# Side-chain swaps in a nanobody against an SPF27 family protein

The target is a pre-mRNA-splicing factor SPF27 family protein from Alkalimarinus.

Target sequence: MTTLHDELKSVSDAIKQQRDEINLQLHLAKGEVKDDLEDLEEKWRQLMDKMSEISQEAESAGRDILESAKELGTQIKEGYERIKAKI

Starting nanobody, numbered sequentially along the chain: QVQLAESGGGLVQPGGSLRLSCSASGGTDDIIYMGWYRQAPGKQRELVASIRLRRSIKTNYADSVKGRFTISRDNVEKRVYLEMNNLKPEDTAVYYCNAWGLFRDYWGQGTQVTVSS

Computed backbone of the complex, before any changes:
């Protein structure tokens, strides 16, 4: 359980760094980019909720949560890369 | 600064119903979502339900409340409601209103919901 939480935290910490970088550039965002950022922020919130959820689950359910979180993390990373190209 | 005001908690028997309300005031233009989290003693705070306030309606529910709870919004007043039906002892918790937008997060003070005979 603690190990699964730590793996999820590692995923989220890498994304948080990209998220913080985007936040510094937020004032440059146009309307379309802003909607895209809102969609990515929704995914970020889902990732944070998974971190809370994984702490309360048995190991097998926790592995499913971690796998889902890694997929979500990939989507967020790719989204931020597309946003960076537009700013 | 956004402030959230919750109401509607209380004591109810199993199978009963409650309606929670939360209003947002202050600089509310950047709020994207509002919703509810809950925390029972000894447990982590968990999402109950959320609803998108910008753009088209989009709702999210925890699996444990699907079919029993309904979240709704009043975008003009920046207010959300949580209709809680068929309440169970497991629903006992402090319920927190939450609002968030891009890189911003606001929390209410919490309202107690207790489901007991």
């Amino acid at each position: 359980m603690t190990t699964l939480h730590d793996e999820l935290k590692s995923v989220s910490d890498a994304i948080k760094q990209q998220r913080d970088e985007i936040n510094l550039q937020l004032h440059l965002a146009k309307g379309e980019v802003k909607d895209d950022l809102e969609d990515l922020e929704e995914k970020w919130r889902q990732l944070m909720d998974k971190m809370s959820e994984i702490s309360q689950e048995a190991e097998s359910a926790g592995r499913d949560i971690l796998e889902s979180a890694k997929e979500l993390g990939t989507q967020i990373k790719e989204g931020y890369e597309r946003i960076k190209a537009k700013i | 600064q956004v402030q959230l005001a919750e109401s509607g908690g209380g004591l109810v028997q199993p199978g009963g119903s409650l309606r929670l309300s939360c209003s947002a005031s202050g600089g509310t233009d950047d709020i994207i979502y509002m919703g509810w989290y809950r925390q029972a003693p000894g447990k982590q705070r968990e999402l109950v339900a959320s609803i998108r306030l910008r753009r088209s309606i989009k709702t999210n529910y925890a699996d444990s409340v699907k079919g029993r709870f309904t979240i709704s919004r009043d975008n003009v007043e920046k207010r959300v409601y949580l209709e809680m039906n068929n309440l169970k002892p497991e629903d006992t918790a402090v319920y927190y209103c939450n609002a968030w937008g891009l890189f911003r997060d606001y929390w209410g003070q919490g309202t107690q919901v207790t489901v007991s005979s």

All structures and binding effects described here come from computation rather than measurement.

## CDR3 and the neighboring loops

Candidate 1 swaps D to E at position 105 in the binder's CDR3, and the prediction places it above the parent sequence (the best design so far). Both acids form a salt bridge with target R45. The longer glutamate may reach that arginine more comfortably, although the contact itself is unchanged. E105 is carried forward.

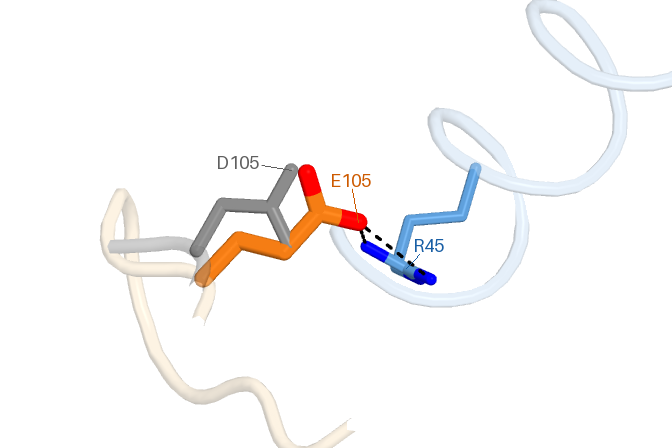
D to E at position 105 beside target R45, with the old side chain gray, the new one orange and target residues blue. Only one of the repeated predictions is pictured each time, with dashes for its possible hydrogen bonds; the text follows the consensus of the predictions, so the two can differ.

Candidate 2 combines R to H at position 55 in CDR2 with F to H at position 103 in CDR3, and the pair is predicted to hurt binding severely. In the parent, binder R55 hydrogen-bonds to the backbone of target D35 and forms salt bridges with E38 and D39, while binder F103 rests against target R19, N23 and L26. The variant cannot be placed reliably on the target. Histidine is mostly uncharged and more polar than phenylalanine, so either swap could be responsible. Neither is kept.

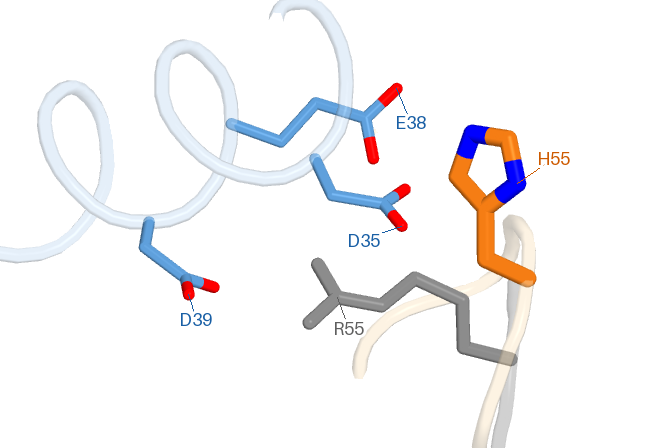
R to H at position 55, with target D35, E38 and D39.

If I to F at position 32 in CDR1 is applied, as in candidate 3, binding is expected to go down. The isoleucine touches target E38, and the ring extends this contact to K34. Despite some gains elsewhere, binder R54 and L102 stop packing against target E38, and binder Y37 loses its hydrogen bond to target D49. The ring may unsettle its neighbors in this setting, and the parent stands.

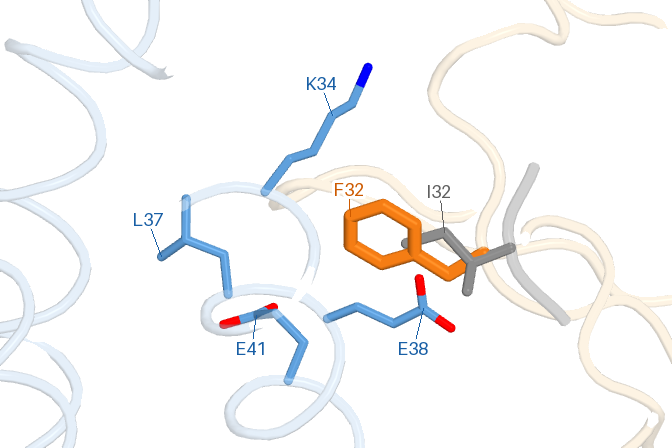
I to F at position 32, with target K34, L37, E38 and E41.

Candidate 4, W to G at position 100 in CDR3, is a better predicted binder than the parent sequence. The tryptophan lies across target E41, E42 and R45, whereas glycine makes no lasting contact. Binder Y33 moves from target E42 to R45, and binder F103 gains target I22, although binder R55 loses its backbone hydrogen bond. Removing a bulky ring from a charged surface may let the surrounding residues settle better. G100 is retained.

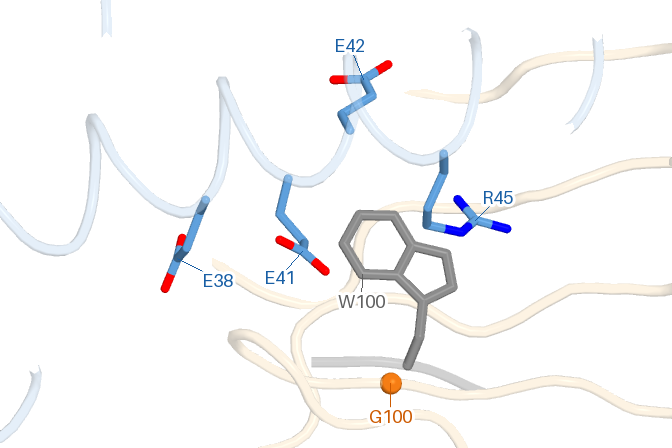
W to G at position 100, with target E38, E41, E42 and R45.

## CDR2 and binder position 101

The prediction for candidate 5, R to Y at position 55, falls far below the parent sequence. The arginine lies against target D35 and pairs with E38 and D39. With tyrosine, no dependable binding arrangement emerges, probably because a neutral ring cannot complement this acidic patch. R55 stays.

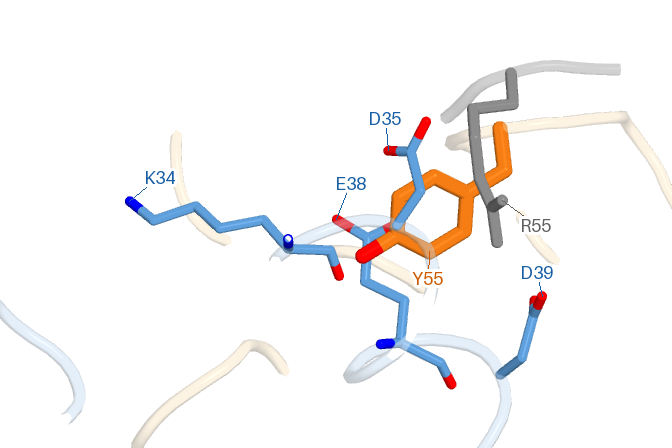
R to Y at position 55, overlaid on the parent's pose, with target K34, D35, E38 and D39.

Candidate 6, R to K at position 54 in CDR2, appears to hurt predicted binding. Lysine preserves both the packing and the salt bridge with target E38. Binder R55 stops resting on target D35, but other contacts appear, including a salt bridge from binder R52 to target E42. These changes do not clearly explain the decline, and the swap is dropped.

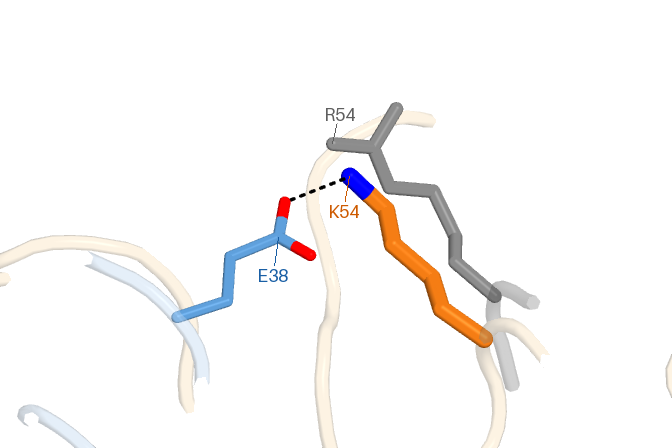
R to K at position 54, with target E38.

With G to D at position 101 in CDR3, candidate 7 is expected to bind far more weakly. The glycine only grazes target E41, and the aspartate variant has no reliable modelled placement. The contacts offer little explanation, though a short acid held near the backbone might disturb the loop. It is not adopted.

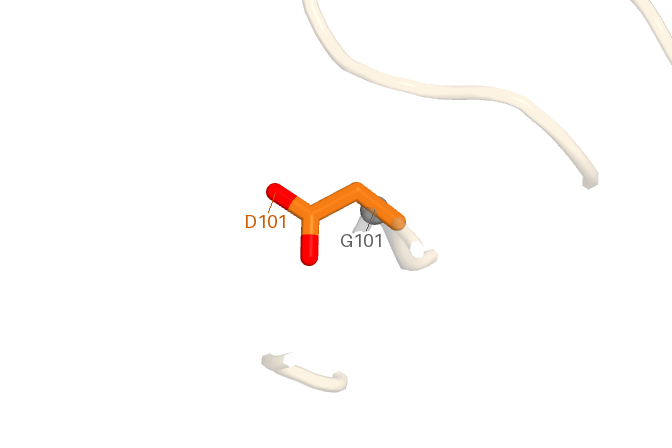
G to D at position 101, overlaid on the parent's pose, with no target residue near enough to draw.

Candidate 8, R to N at position 52 in CDR2, is a much worse predicted binder than the parent sequence. Binder R52 forms a salt bridge with target D39, and the asparagine variant yields no trustworthy complex. Asparagine is shorter and neutral, which suggests that reach, charge or both matter here. R52 remains.

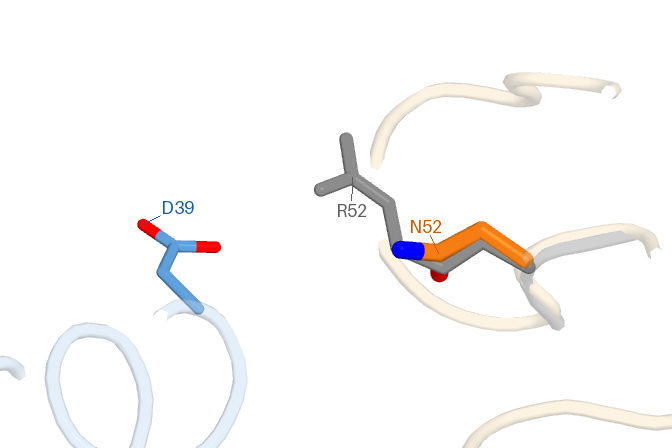
R to N at position 52, overlaid on the parent's pose, with target D39.

## CDR1 and adjacent CDR3

Candidate 9 pairs I to F at position 32 with G to E at position 101, and the prediction puts it above the parent sequence. Where isoleucine touches target E38, the ring now covers both E38 and E41. Binder E101, like the glycine, only skims target E41. Hydrogen bonds involving backbone atoms appear between binder Q44 and target Q56, and between binder F103 and target E41.

Both swaps are carried forward, but neither can be credited alone. F32 fares worse in candidate 3, which has W100 and G101, so its value seems to depend on the nearby CDR3 residues. The contrast with D101 also argues against a simple charge rule at position 101.

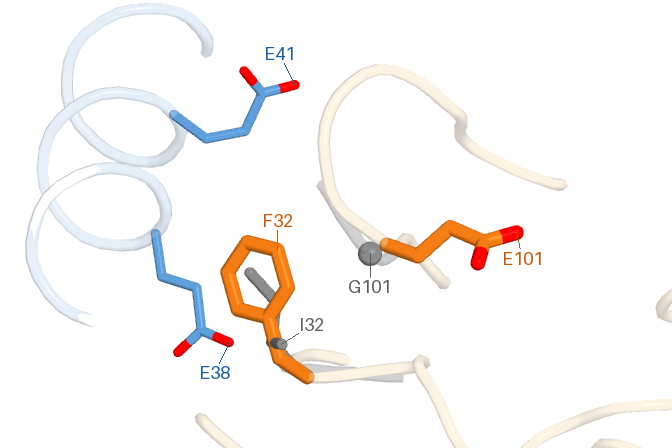
I to F at position 32 and G to E at position 101, with target E38 and E41.

Candidate 10, Y to W at position 33 in CDR1, looks about neutral for predicted binding. Tryptophan still lies against target R45 but lacks the tyrosine's hydrogen bond to it, and binder K58 gains contact with target E42. That hydrogen bond appears dispensable. With no clear advantage, the swap is set aside.

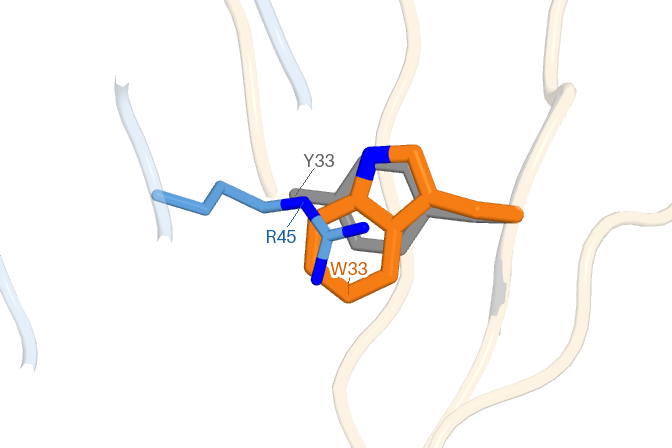
Y to W at position 33, with target R45.

If Y to V at position 33 is applied instead, as in candidate 11, computed binding goes up. Valine also keeps the packing against target R45 without the hydrogen bond. Binder R52 gains a salt bridge with target E42, while binder R54 loses one with target D35 and binder N60 loses a hydrogen bond to target E42. A compact side chain may leave R52 room that neither aromatic residue allows. V33 joins the parent.

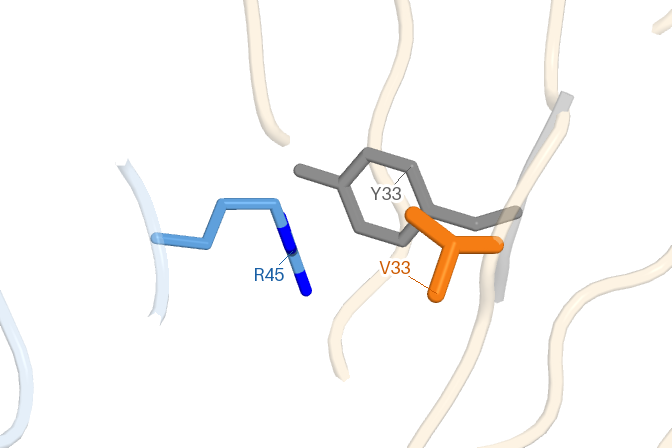
Y to V at position 33, with target R45.

## The CDR3 tip and its flanking loops

Candidate 12, with R to H at position 52 and L to K at position 102 in CDR3, is a far worse predicted binder than the parent sequence. Binder R52 pairs with target D39 and E42, and binder L102 nestles against target L26, L37 and E38. The variant finds no convincing position on the target. It weakens the positive charge facing the acids and puts a charge beside the leucines, and the two effects cannot be separated. Both swaps are discarded.

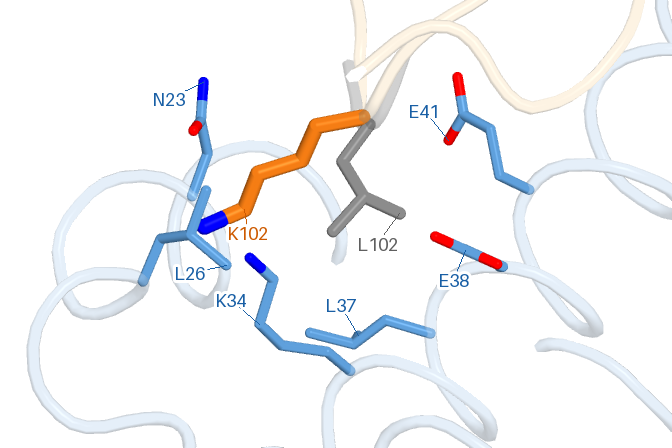
L to K at position 102, overlaid on the parent's pose, with target N23, L26, K34, L37, E38 and E41.

The prediction places candidate 13, F to E at position 103, below the parent sequence. The phenylalanine spans target R19, I22, N23 and L26 and has a backbone hydrogen bond with target E41. Glutamate only brushes target N23, L24 and H27. Binder R52 loses target E42, and binder R54 gains a salt bridge with target D35 but approaches the like-charged K34. An acid seems poorly suited to this partly hydrophobic patch, and F103 stays.

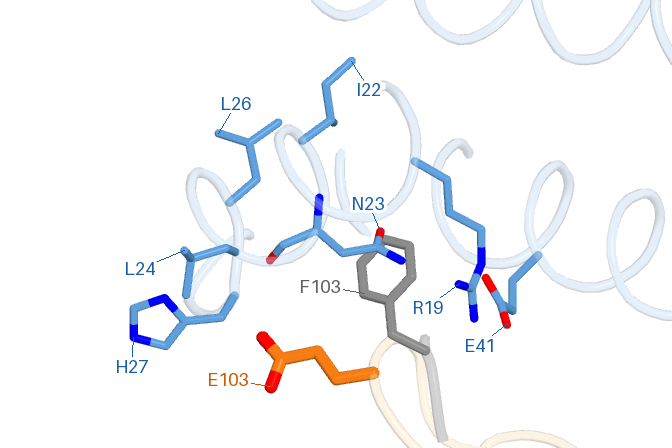
F to E at position 103, with target R19, I22, N23, L24, L26, H27 and E41.

Candidate 14, F to Q at position 103, also seems to weaken predicted binding. Glutamine lies against target N23 and hydrogen-bonds to its backbone, and binder L102 adds a hydrogen bond to the same residue. Contact with target R19, I22 and L26 is lost, as is the salt bridge between binder R52 and target E42. The new polar contacts apparently cannot replace the ring's broad coverage, so the parent is kept.

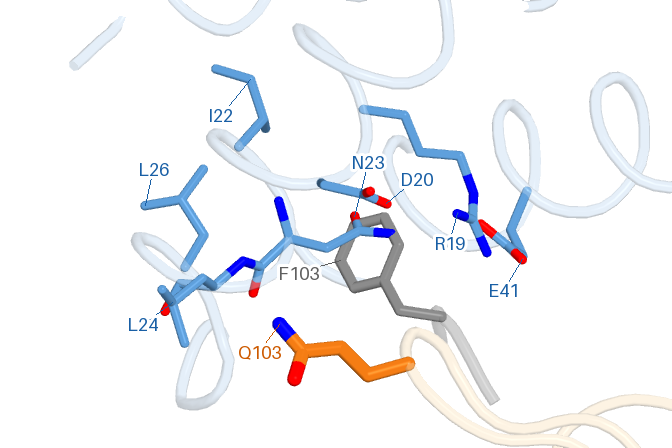
F to Q at position 103, with target R19, D20, I22, N23, L24, L26 and E41.

With F to V at position 32, candidate 15 is expected to bind much more weakly. The parent's ring covers target E38 and E41, while the valine variant gives no credible complex. Valine may be too short to span those side chains, although the earlier isoleucine designs show that a ring is not required in every setting. The swap is dropped.

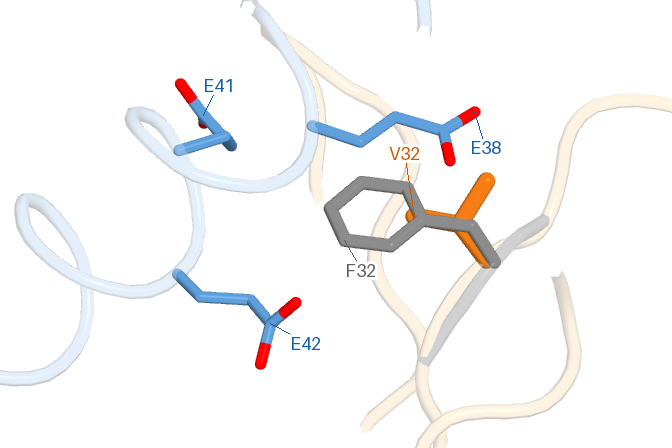
F to V at position 32, overlaid on the parent's pose, with target E38, E41 and E42.

Candidate 16, F to T at position 32, is likewise a far worse predicted binder than the parent sequence, with no dependable placement. Threonine is close to valine in size, and its hydroxyl does not appear to make up for the ring's contact with target E38 and E41. Size therefore seems more important than polarity here. F32 remains.

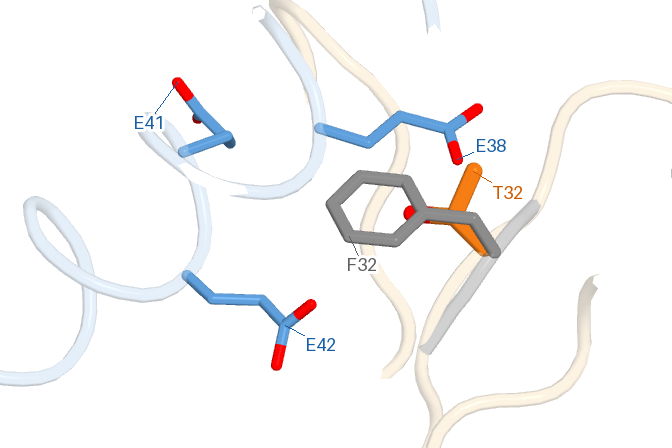
F to T at position 32, overlaid on the parent's pose, with target E38, E41 and E42.

Candidate 17, F to T at position 103, ranks below the parent sequence in the prediction. Of the ring's target partners, threonine retains only N23. Binder R54 gains contacts with target D35 and E38, but binder R52 again loses target E42. That loss recurs with E, Q and T, suggesting that F103 also helps position CDR2. The swap is not kept.

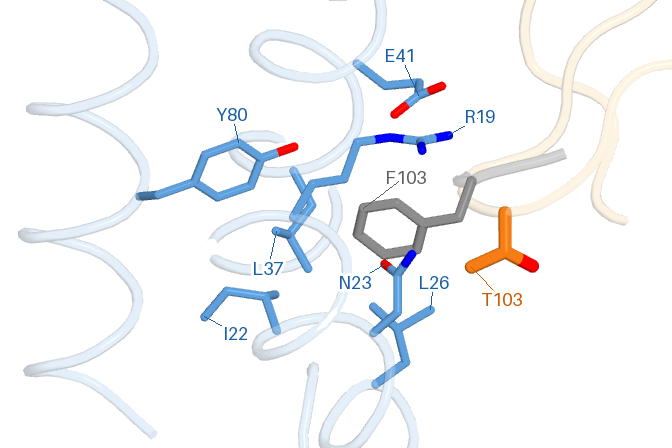
F to T at position 103, with target R19, I22, N23, L26, L37, E41 and Y80.

Candidate 18 combines E to Y at position 101 with F to E at position 103, and is predicted to hurt binding greatly. The parent's E101 hardly contacts target E41, while F103 covers the patch around target I22 and L26. No reliable complex is found for the variant. E103 alone causes a smaller decline, so tyrosine probably adds to the damage, at least in this combination. Neither swap is adopted.

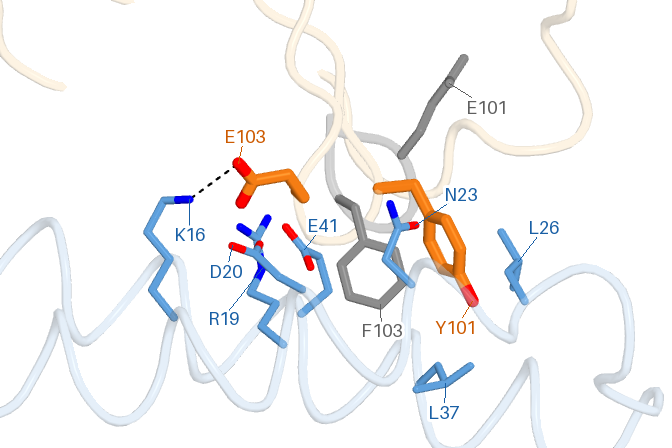
E to Y at position 101 and F to E at position 103, with target K16, R19, D20, N23, L26, L37 and E41.

If R to Y at position 55 is applied to the present parent, as in candidate 19, predicted binding falls steeply. Binder R55 here forms salt bridges with target D35, E38 and D39, and the tyrosine variant again cannot be placed with confidence. The repeat supports a need for positive charge at this site, and the parent stands.

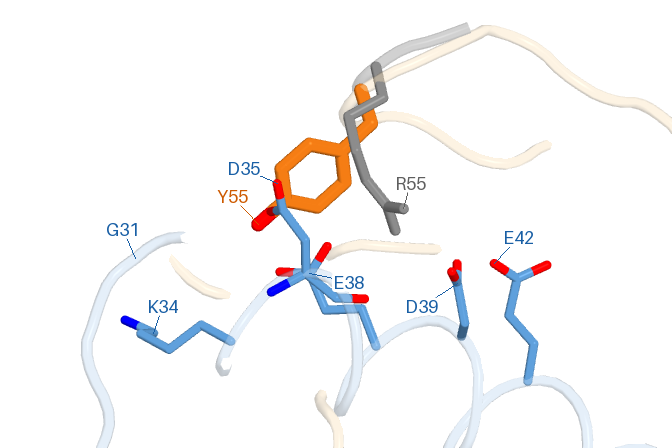
R to Y at position 55, overlaid on the parent's pose, with target G31, K34, D35, E38, D39 and E42.

## The whole interface

The best design is candidate 11, which carries F32, V33, G100, E101 and E105. Its predicted binding is far better than that of the starting nanobody, and its interface is modelled with confidence.

Final sequence: QVQLAESGGGLVQPGGSLRLSCSASGGTDDIFVMGWYRQAPGKQRELVASIRLRRSIKTNYADSVKGRFTISRDNVEKRVYLEMNNLKPEDTAVYYCNAGELFREYWGQGTQVTVSS

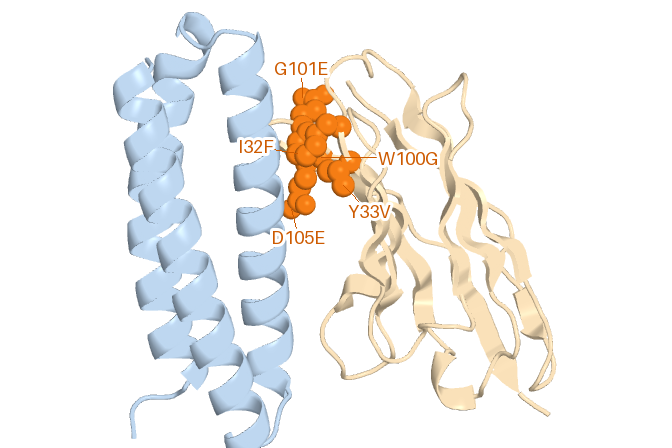
The final complex, with the target pale blue, the binder pale orange and the side chains that differ from the start as orange spheres.

The predictions favor a binder that matches each part of this helical surface. The acidic stretch of target D35, E38, D39 and E42 calls for arginines at binder positions 52, 54 and 55. The more hydrophobic patch around target I22, L26 and L37 suits binder F103 and L102, although L102 is never varied alone. Target R45 is met by a glutamate at binder position 105, a compact valine at 33 and a hydrogen bond from binder N98. The binder's framework residues Y37, Q44 and R45 contact target D49, Q56 and S52, respectively, but their importance is untested.

Glycine is favored over tryptophan at binder position 100, and with G100 and E101 in place, a phenylalanine at 32 is favored to cover target E38 and E41. The predictions argue against neutral residues at binder positions 52 and 55, lysine at 54, aspartate at 101, small side chains at 32, and polar or acidic replacements for F103.